Binding an acidic, partly hydrophobic face of a CBS domain protein

How can a binder cover exposed leucines when they lie among aspartates and glutamates? Burying a hydrophobic side chain is favourable, but taking water from a carboxylate is costly unless a polar partner replaces it. This site on a CBS domain-containing protein from Amycolatopsis poses that problem for a nanobody.

Target: MRAREIMTIPTFALTPSATLEEAAEMMTGHGFTTMPVIDGDGRLLGLLSEADILRAPVPAGDPDTGVMLGGGPRTAGSVMREHGLAVPGDLDVREVASLMTDADVRSAPVVDGGHVVGMVTFQDVLRALTGSRRS

Starting nanobody: QWQLVESGGGLVQAGGSLRLSCTASGFTVSTNYMGWYRQTAGNEREWVAFISKSGGTYYADSVKGRFTISRDNAKNTVYLQMNSLKPEDTAVYYCAAANRRTRGFSWGQGTPVTVSS

Here is the predicted structure of the unmutated complex.
Amino acid sequence: MRAREIMTIPTFALTPSATLEEAAEMMTGHGFTTMPVIDGDGRLLGLLSEADILRAPVPAGDPDTGVMLGGGPRTAGSVMREHGLAVPGDLDVREVASLMTDADVRSAPVVDGGHVVGMVTFQDVLRALTGSRRS
Amino acid sequence: QWQLVESGGGLVQAGGSLRLSCTASGFTVSTNYMGWYRQTAGNEREWVAFISKSGGTYYADSVKGRFTISRDNAKNTVYLQMNSLKPEDTAVYYCAAANRRTRGFSWGQGTPVTVSS
């Protein structure tokens, strides 16, 4: 059983220009904790997690006026982690489990020729290994 | 401290061969997932090959049949044998090891490969 066979096919990915607010709305609306950031061709550029959003610097503001002062764009492209773990679609499920636990990564994009074809999570792997498949 | 040092890159004519080496220190290659990635200017690193802890090998479609990943546990080294090279294989090649501390991969410095037509 391979990564492409156990993965969750995402309905949504982020572009680099997506705001952190837009990313957070997609994550909370669909229950995602990590999302791939892709270019116009669907190639993986990076990963954005809830932790990355929460860790991002808050723009300086004047609390008395409510005016936001500062800074550069708070976008997926400016905050995403590059060079993260990506799982080849052909990787066997037991190897996926071992790779993800060795890297301490709970979810990862599944890639085929550099293109994101889905996401794989610890839950996907556990479901596959326990035989709790759905046809 | 984990270190990965690539070597073996260079200039080669199309149709030629190169062997890249990645020597590890601070950890054992046979107990880690090891792989090769490559990067062209302006792009993210592209996966090329993995060798699993059990010795299973996996390849990107663009290199299947031309590239072979292997390891020598006595030398703590991973190799990428690249045959039938094409100009589109021109890139900086990086060795990668799965690393819990970085929550992803540890990377070498890269070794450039140029394939001329």

All structures and effects here come from computation, not from experiment. Residues are numbered sequentially along each chain, without an antibody scheme. Every change is in the binder, and each design is compared with the incumbent, the best so far, initially the starting nanobody.

Design 1 is Arg103Phe + Gly104Asp, in CDR3. Arg103 forms a salt bridge with target Asp104, while Gly104 grazes target Leu85, Ala103 and Val105. Does this pair do anything to binding?

Result: Yes, it is predicted to weaken it greatly, and no reliable pose emerges. Removing a positive charge and adding a negative one probably suits this acidic patch poorly.

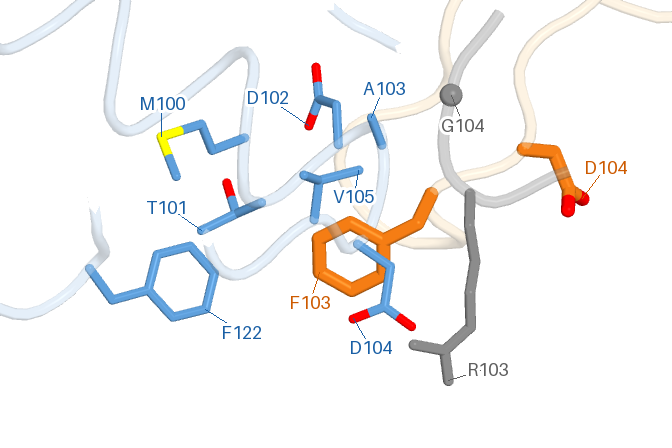
Arg103Phe + Gly104Asp overlaid on the earlier pose near target Ala103 and Asp104, with old side chains gray, new ones orange and target residues blue. Dashes in these pictures mark polar contacts in a single prediction; the text goes by what most predictions agree on, which may be fewer bonds.

Design 2 is Tyr33Lys + Phe50Tyr. Tyr33 in CDR1 hydrogen-bonds to target Glu95 and rests against Glu95, Ser98 and Leu99 of a target helix. Phe50 in CDR2 also touches that leucine. Which way does affinity shift?

Result: Downward; predicted affinity drops steeply, with no convincing complex. Lysine's charge may not repay the lost ring, and tyrosine's hydroxyl may be costly to bury.

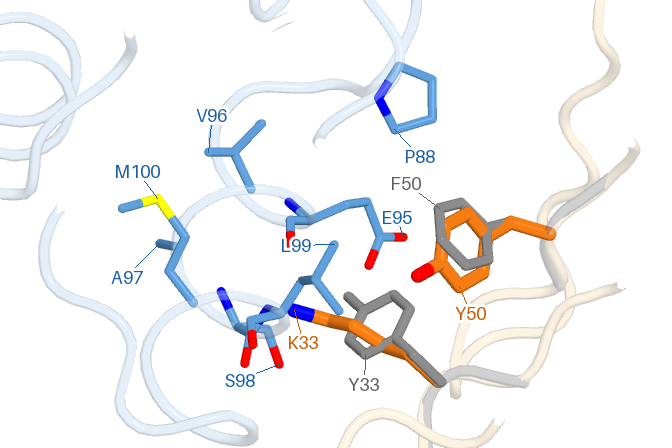
Tyr33Lys + Phe50Tyr on the earlier pose, beside target Glu95, Ser98 and Leu99.

Design 3 is Tyr58Trp + Arg103Tyr. Tyr58 in CDR2 lies against target Asp90 and Leu91, and Arg103 pairs with target Asp104. True or false: this makes a weaker binder?

Result: True, it is predicted to be far weaker, and its placement is uncertain. The lost salt bridge is a plausible cause, though neither change is tested alone.

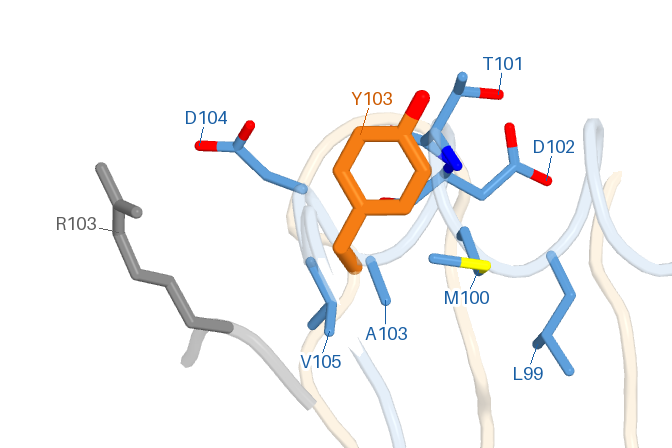
Arg103Tyr on the earlier pose, near target Asp102 and Asp104.

Design 4 is Ser54Asn + Tyr58Trp, both in CDR2. Ser54 hydrogen-bonds to target Glu95, and Tyr58 touches target Asp90 and Leu91. How would you characterise the outcome?

Result: Improved predicted binding, making this the incumbent. Asn54 keeps the hydrogen bond and also presses against target Glu95, while Trp58 covers target Pro88 and Leu91. The pose shifts: binder Trp47 moves from target Pro88 to Gly113 and Gly114, binder Asp61 gains a backbone bond to target Gly113, and binder Lys64 loses its salt bridge to target Asp90. The new contacts may outweigh those losses.

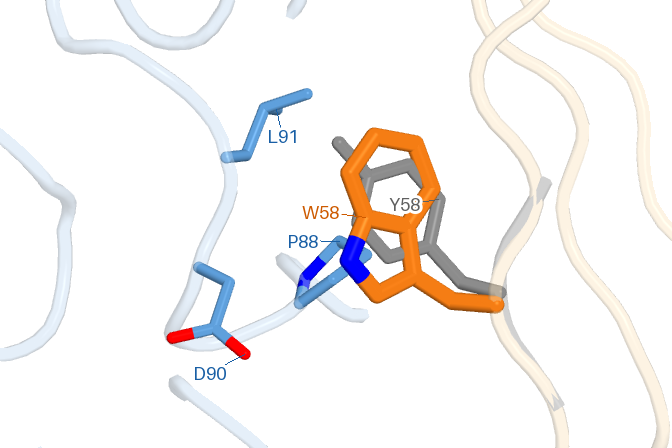
Tyr58Trp beside target Pro88, Asp90 and Leu91, with the old binder overlaid on the new pose.

Design 5 is Lys53His + Trp58Met. Lys53 in CDR2 hydrogen-bonds to target Ser98 and forms a salt bridge with target Asp102. Trp58 covers target Pro88 and Leu91. Is binding affected at all?

Result: Yes, modelled binding is much weaker, with no dependable pose. A mostly neutral histidine probably cannot replace lysine's charge, and methionine lacks a flat ring for packing.

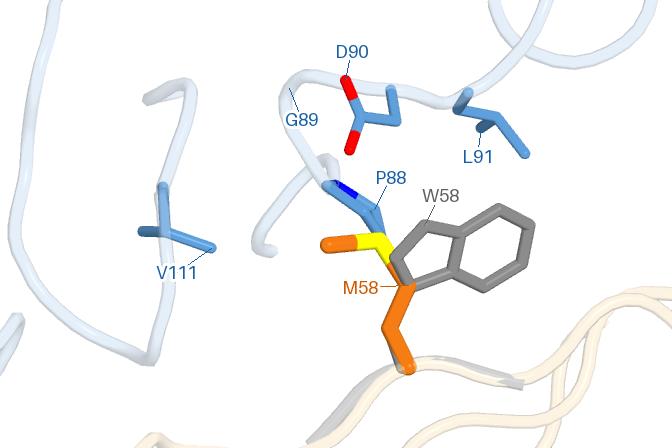
Trp58Met on the earlier pose, near target Pro88 and Leu91.

Design 6 is Tyr33Ile + Asn54Tyr. Tyr33 now hydrogen-bonds to target Glu95 and Ser98 and touches target Leu99, while Asn54 bonds to the same glutamate. In which direction does affinity move?

Result: Downward; expected affinity falls sharply, and the complex is poorly defined. Isoleucine's side chain cannot hydrogen-bond, and a tyrosine at binder position 54 may crowd the helix.

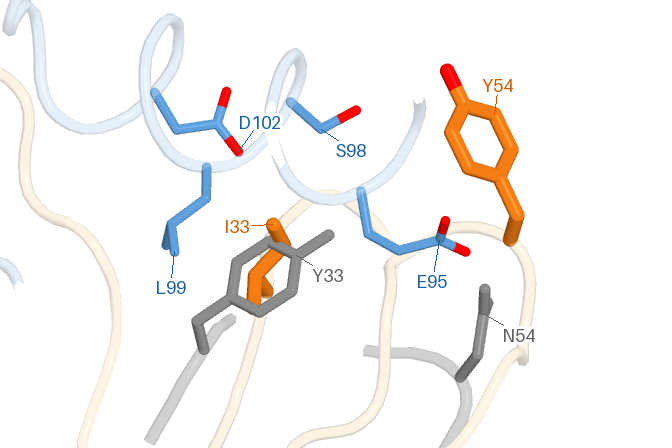
Tyr33Ile + Asn54Tyr with target Glu95, Ser98 and Leu99.

Design 7 is Tyr33Ser + Phe105Thr. Tyr33 sits on the target helix, and Phe105 in CDR3 contacts target Gly84 and Leu85. True or false: the pair weakens binding?

Result: True, the predicted loss is large, and no trustworthy pose remains. Two small polar residues probably leave the target's leucines poorly covered.

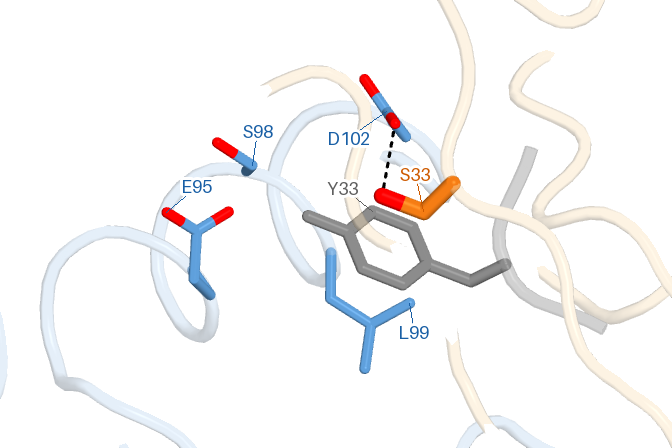
Tyr33Ser facing target Glu95, Ser98 and Leu99.

Design 8 is Arg103Gly + Phe105Trp. In this incumbent, Arg103 only brushes the target around Asp104, while Phe105 meets target Gly84 and Leu85. What is the binding outcome?

Result: Severely impaired predicted binding, without a settled pose. Glycine may loosen CDR3, or tryptophan may be too large; the contacts do not decide between them.

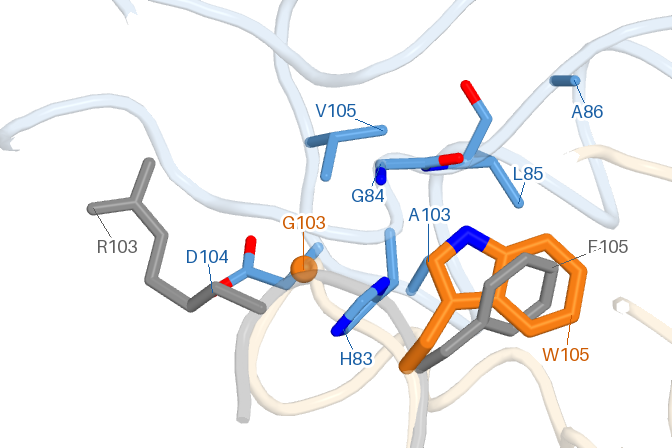
Arg103Gly + Phe105Trp on the earlier pose, near target Leu85 and Asp104.

Design 9 is Tyr33His + Asn54Ser. Both old residues hydrogen-bond to target Glu95, and Tyr33 also engages target Ser98 and Leu99. Do these changes alter binding?

Result: Yes, they strengthen predicted binding, and both carry forward. His33 bonds to target Ser98 and lies against target Leu99 and Asp102, while Ser54 bonds to target Glu95. In the shifted pose, binder Glu44 gains hydrogen bonds to target His83, although binder Lys53 loses its bond to target Ser98. A compact polar ring may seat the helix better, but the changes share the credit.

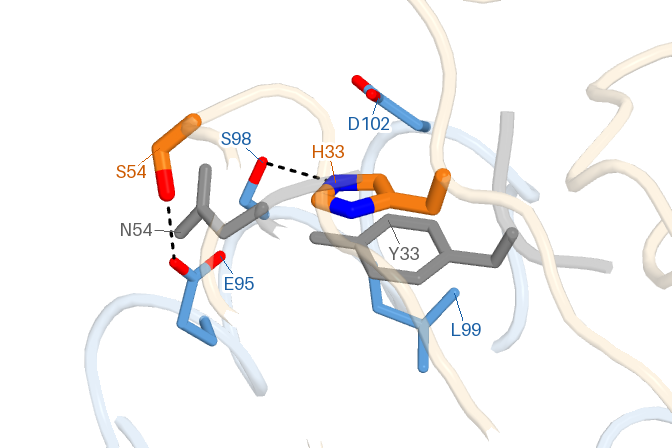
Tyr33His + Asn54Ser with target Glu95, Ser98, Leu99 and Asp102.

Design 10 is His33Leu + Phe105Trp. His33 contacts target Ser98, Leu99 and Asp102, and Phe105 touches target Leu85. Where do you expect affinity to go?

Result: Downward; computed affinity drops a long way, with no reliable placement. Leucine gives up a hydrogen bond, and tryptophan may again be too bulky.

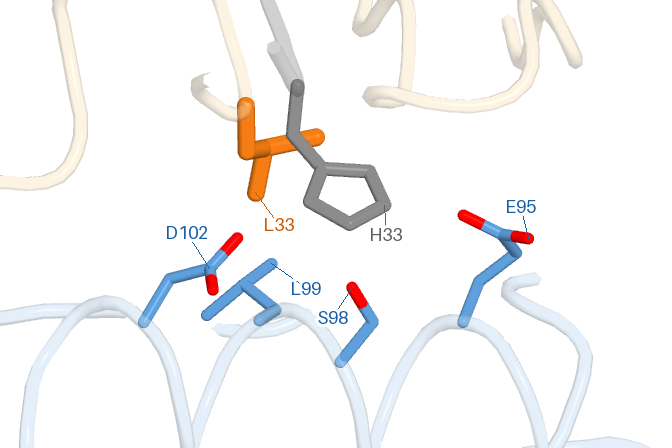
His33Leu beside target Ser98, Leu99 and Asp102.

Design 11 is Arg103Gln + Gly104Ser. Here Arg103 forms a salt bridge with target Asp104, and Gly104 bonds backbone to backbone with target Ala103. True or false: the nanobody becomes a weaker binder?

Result: True, it is modelled as far weaker. Gln103 touches target Asp104 without pairing charges, and Ser104 only skims the target. Losing both the salt bridge and the backbone bond probably unseats this stretch of CDR3.

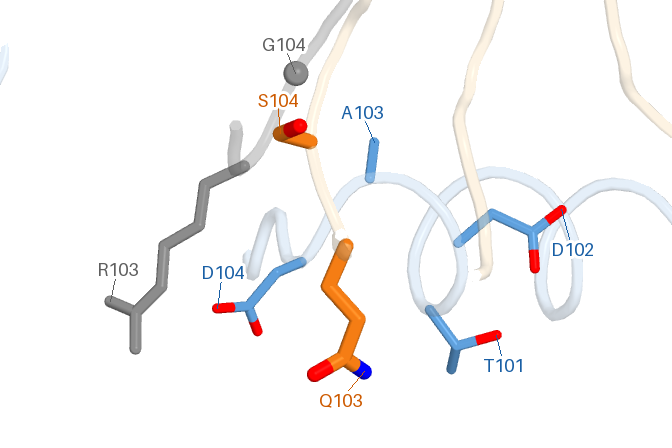
Arg103Gln + Gly104Ser near target Ala103 and Asp104, with the old binder overlaid on the new pose.

Design 12 is His33Tyr + Arg100Val. His33 hydrogen-bonds to target Ser98, and Arg100 in CDR3 bonds to the backbone of target Thr101 and Asp102. How does binding fare?

Result: Greatly impaired in the prediction, with no clear pose. Earlier incumbents tolerate Tyr33, so suspicion falls on valine, which lacks arginine's reach and hydrogen-bond donors.

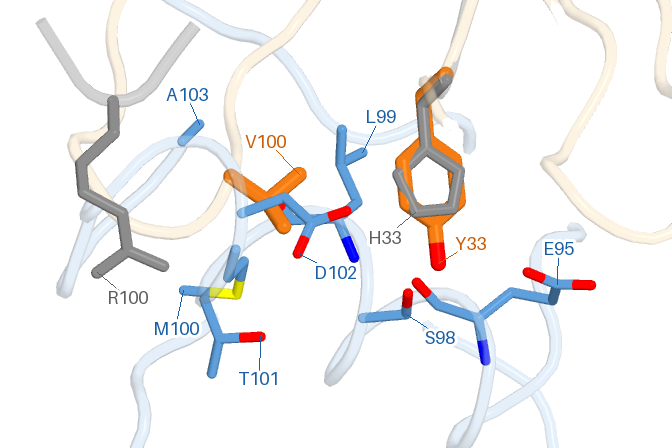
His33Tyr + Arg100Val on the earlier pose, along target Ser98, Thr101 and Asp102.

Design 13 is His33Ala + Phe50Leu. His33 rests on the target helix, and Phe50 spans target Pro88, Leu91 and Leu99. Does this make any difference to binding?

Result: Yes, predicted binding weakens greatly, and the pose shifts. Ala33 scarcely reaches target Leu99, and Leu50 retains only target Pro88. The smaller side chains probably underfill the hydrophobic centre.

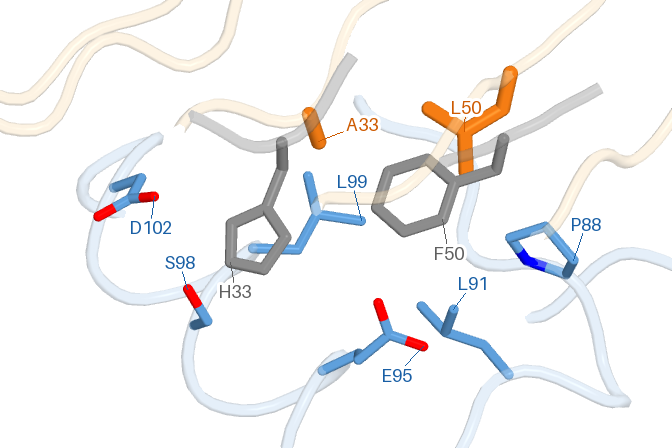
His33Ala + Phe50Leu with target Pro88, Leu91 and Leu99.

Design 14 is Trp58Tyr + Phe105Leu. Trp58 bonds to the backbone of target Asp90 and contacts target Asp90, Leu91 and Glu95. Phe105 touches target Leu85. Which direction does affinity take?

Result: Upward; predicted affinity rises, and this becomes the incumbent. Tyr58 lies against target Asp90 and Leu91, and Leu105 still meets target Leu85. Binder Tyr37, Ala98 and Arg103 gain packing against target Ala86, Ala103 and Asp104, respectively. Less bulk at one or both positions may let these residues settle closer.

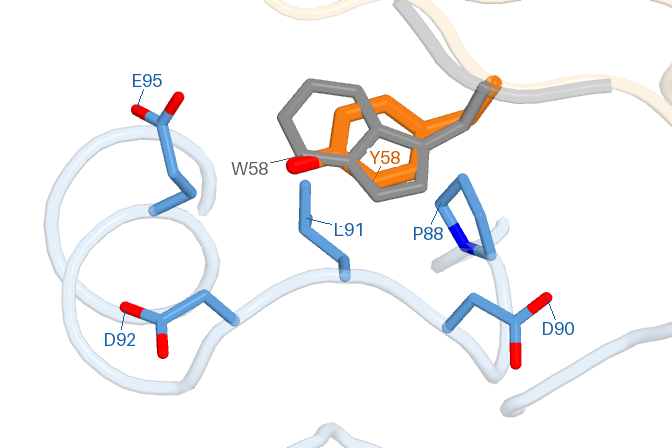
Trp58Tyr beside target Asp90, Leu91 and Glu95.

Design 15 is Asn99Arg + Arg100Asn, in CDR3. Asn99 grazes target Asp102 and Ala103, while Arg100 now adds a salt bridge with target Asp102 to its backbone bonds. True or false: the swap weakens binding?

Result: True, predicted binding is much weaker. Both new residues make only glancing contact. Net charge is unchanged, so the arginine's position appears to be what matters.

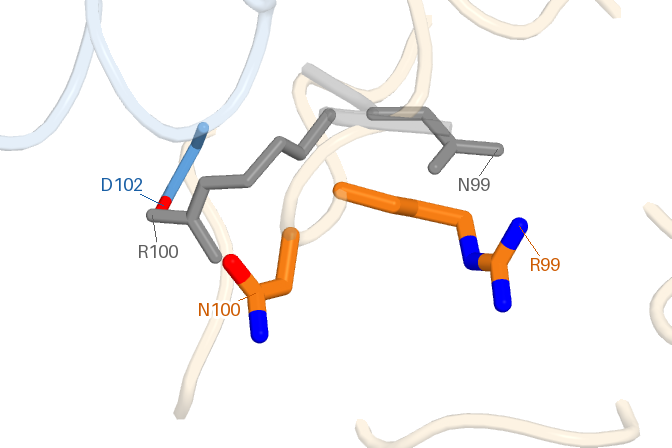
Asn99Arg + Arg100Asn near target Asp102, with the old binder overlaid on the new pose.

Design 16 is Gly56Ser + Ala98Leu. Gly56 in CDR2 has no consistent target contact, and Ala98 in CDR3 touches target Ala103. How would you describe the outcome?

Result: Heavily impaired predicted binding, with no credible pose. Leucine may overfill a tight space, though losing glycine could also strain CDR2.

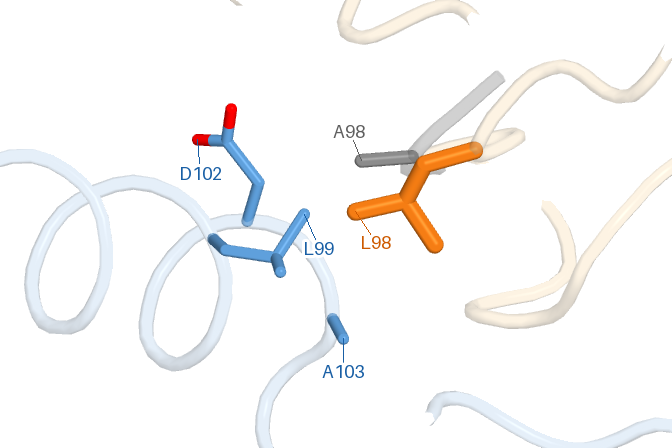
Ala98Leu near target Leu99, Asp102 and Ala103.

Design 17 is Ala98Tyr + Asn99His. Ala98 touches target Ala103, and Asn99 brushes target Asp102 and Ala103. Which way does affinity move?

Result: Downward; expected affinity falls steeply. Tyr98 reaches target Leu85 and Leu99, while His99 hardly touches the target. Binder His33 loses its packing against target Asp102, and binder Tyr37 loses its hold on target Ala86, suggesting that the new ring displaces useful contacts.

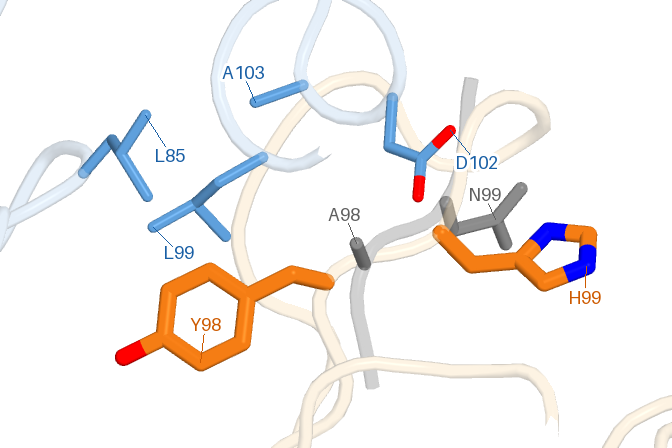
Ala98Tyr + Asn99His with target Leu85, Leu99 and Asp102.

The best overall is design 14, predicted to bind far better than the start. Because binder positions 54 and 58 return to their starting residues, its net change is Tyr33His + Phe105Leu.

Final nanobody: QWQLVESGGGLVQAGGSLRLSCTASGFTVSTNHMGWYRQTAGNEREWVAFISKSGGTYYADSVKGRFTISRDNAKNTVYLQMNSLKPEDTAVYYCAAANRRTRGLSWGQGTPVTVSS

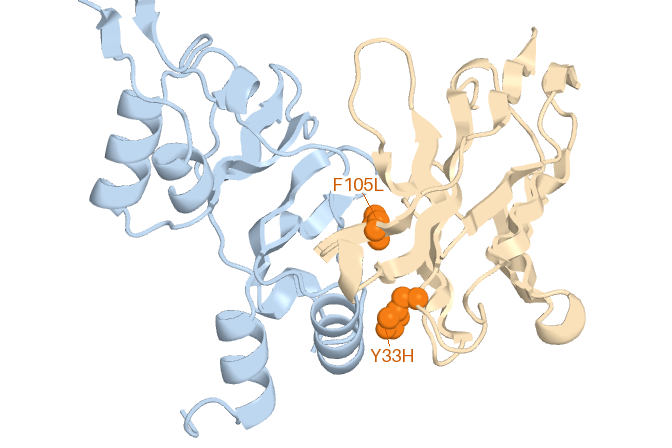
The final complex, with the target pale blue, the binder pale orange and the side chains of Tyr33His + Phe105Leu as orange spheres.

What does this target want from a binder? Since the changes come in pairs, preferences at single positions are inferences. Over the hydrophobic centre, the predictions favour a close fit: binder Phe50 against target Pro88, Leu91 and Leu99, an aromatic residue at binder position 58 beside target Leu91, and binder Leu105 on target Leu85. At binder position 33 they favour a hydrogen-bonding ring, histidine in the best design, against target Ser98 and Leu99.

Around that centre, they favour a polar partner for each acid. Binder Ser52 and Ser54 serve target Glu95, binder Lys53 and Arg100 pair with target Asp102, and binder Arg103 pairs with target Asp104. Binder Ala98 and Gly104 stay small beside target Ala103. The binder's framework, including Tyr37, Glu44, Trp47 and Trp107, adds contacts that are never varied here.

The predictions disfavour removing or moving those positive charges, losing the ring at binder position 33, 50 or 58, and adding bulk at binder position 98, 104 or 105.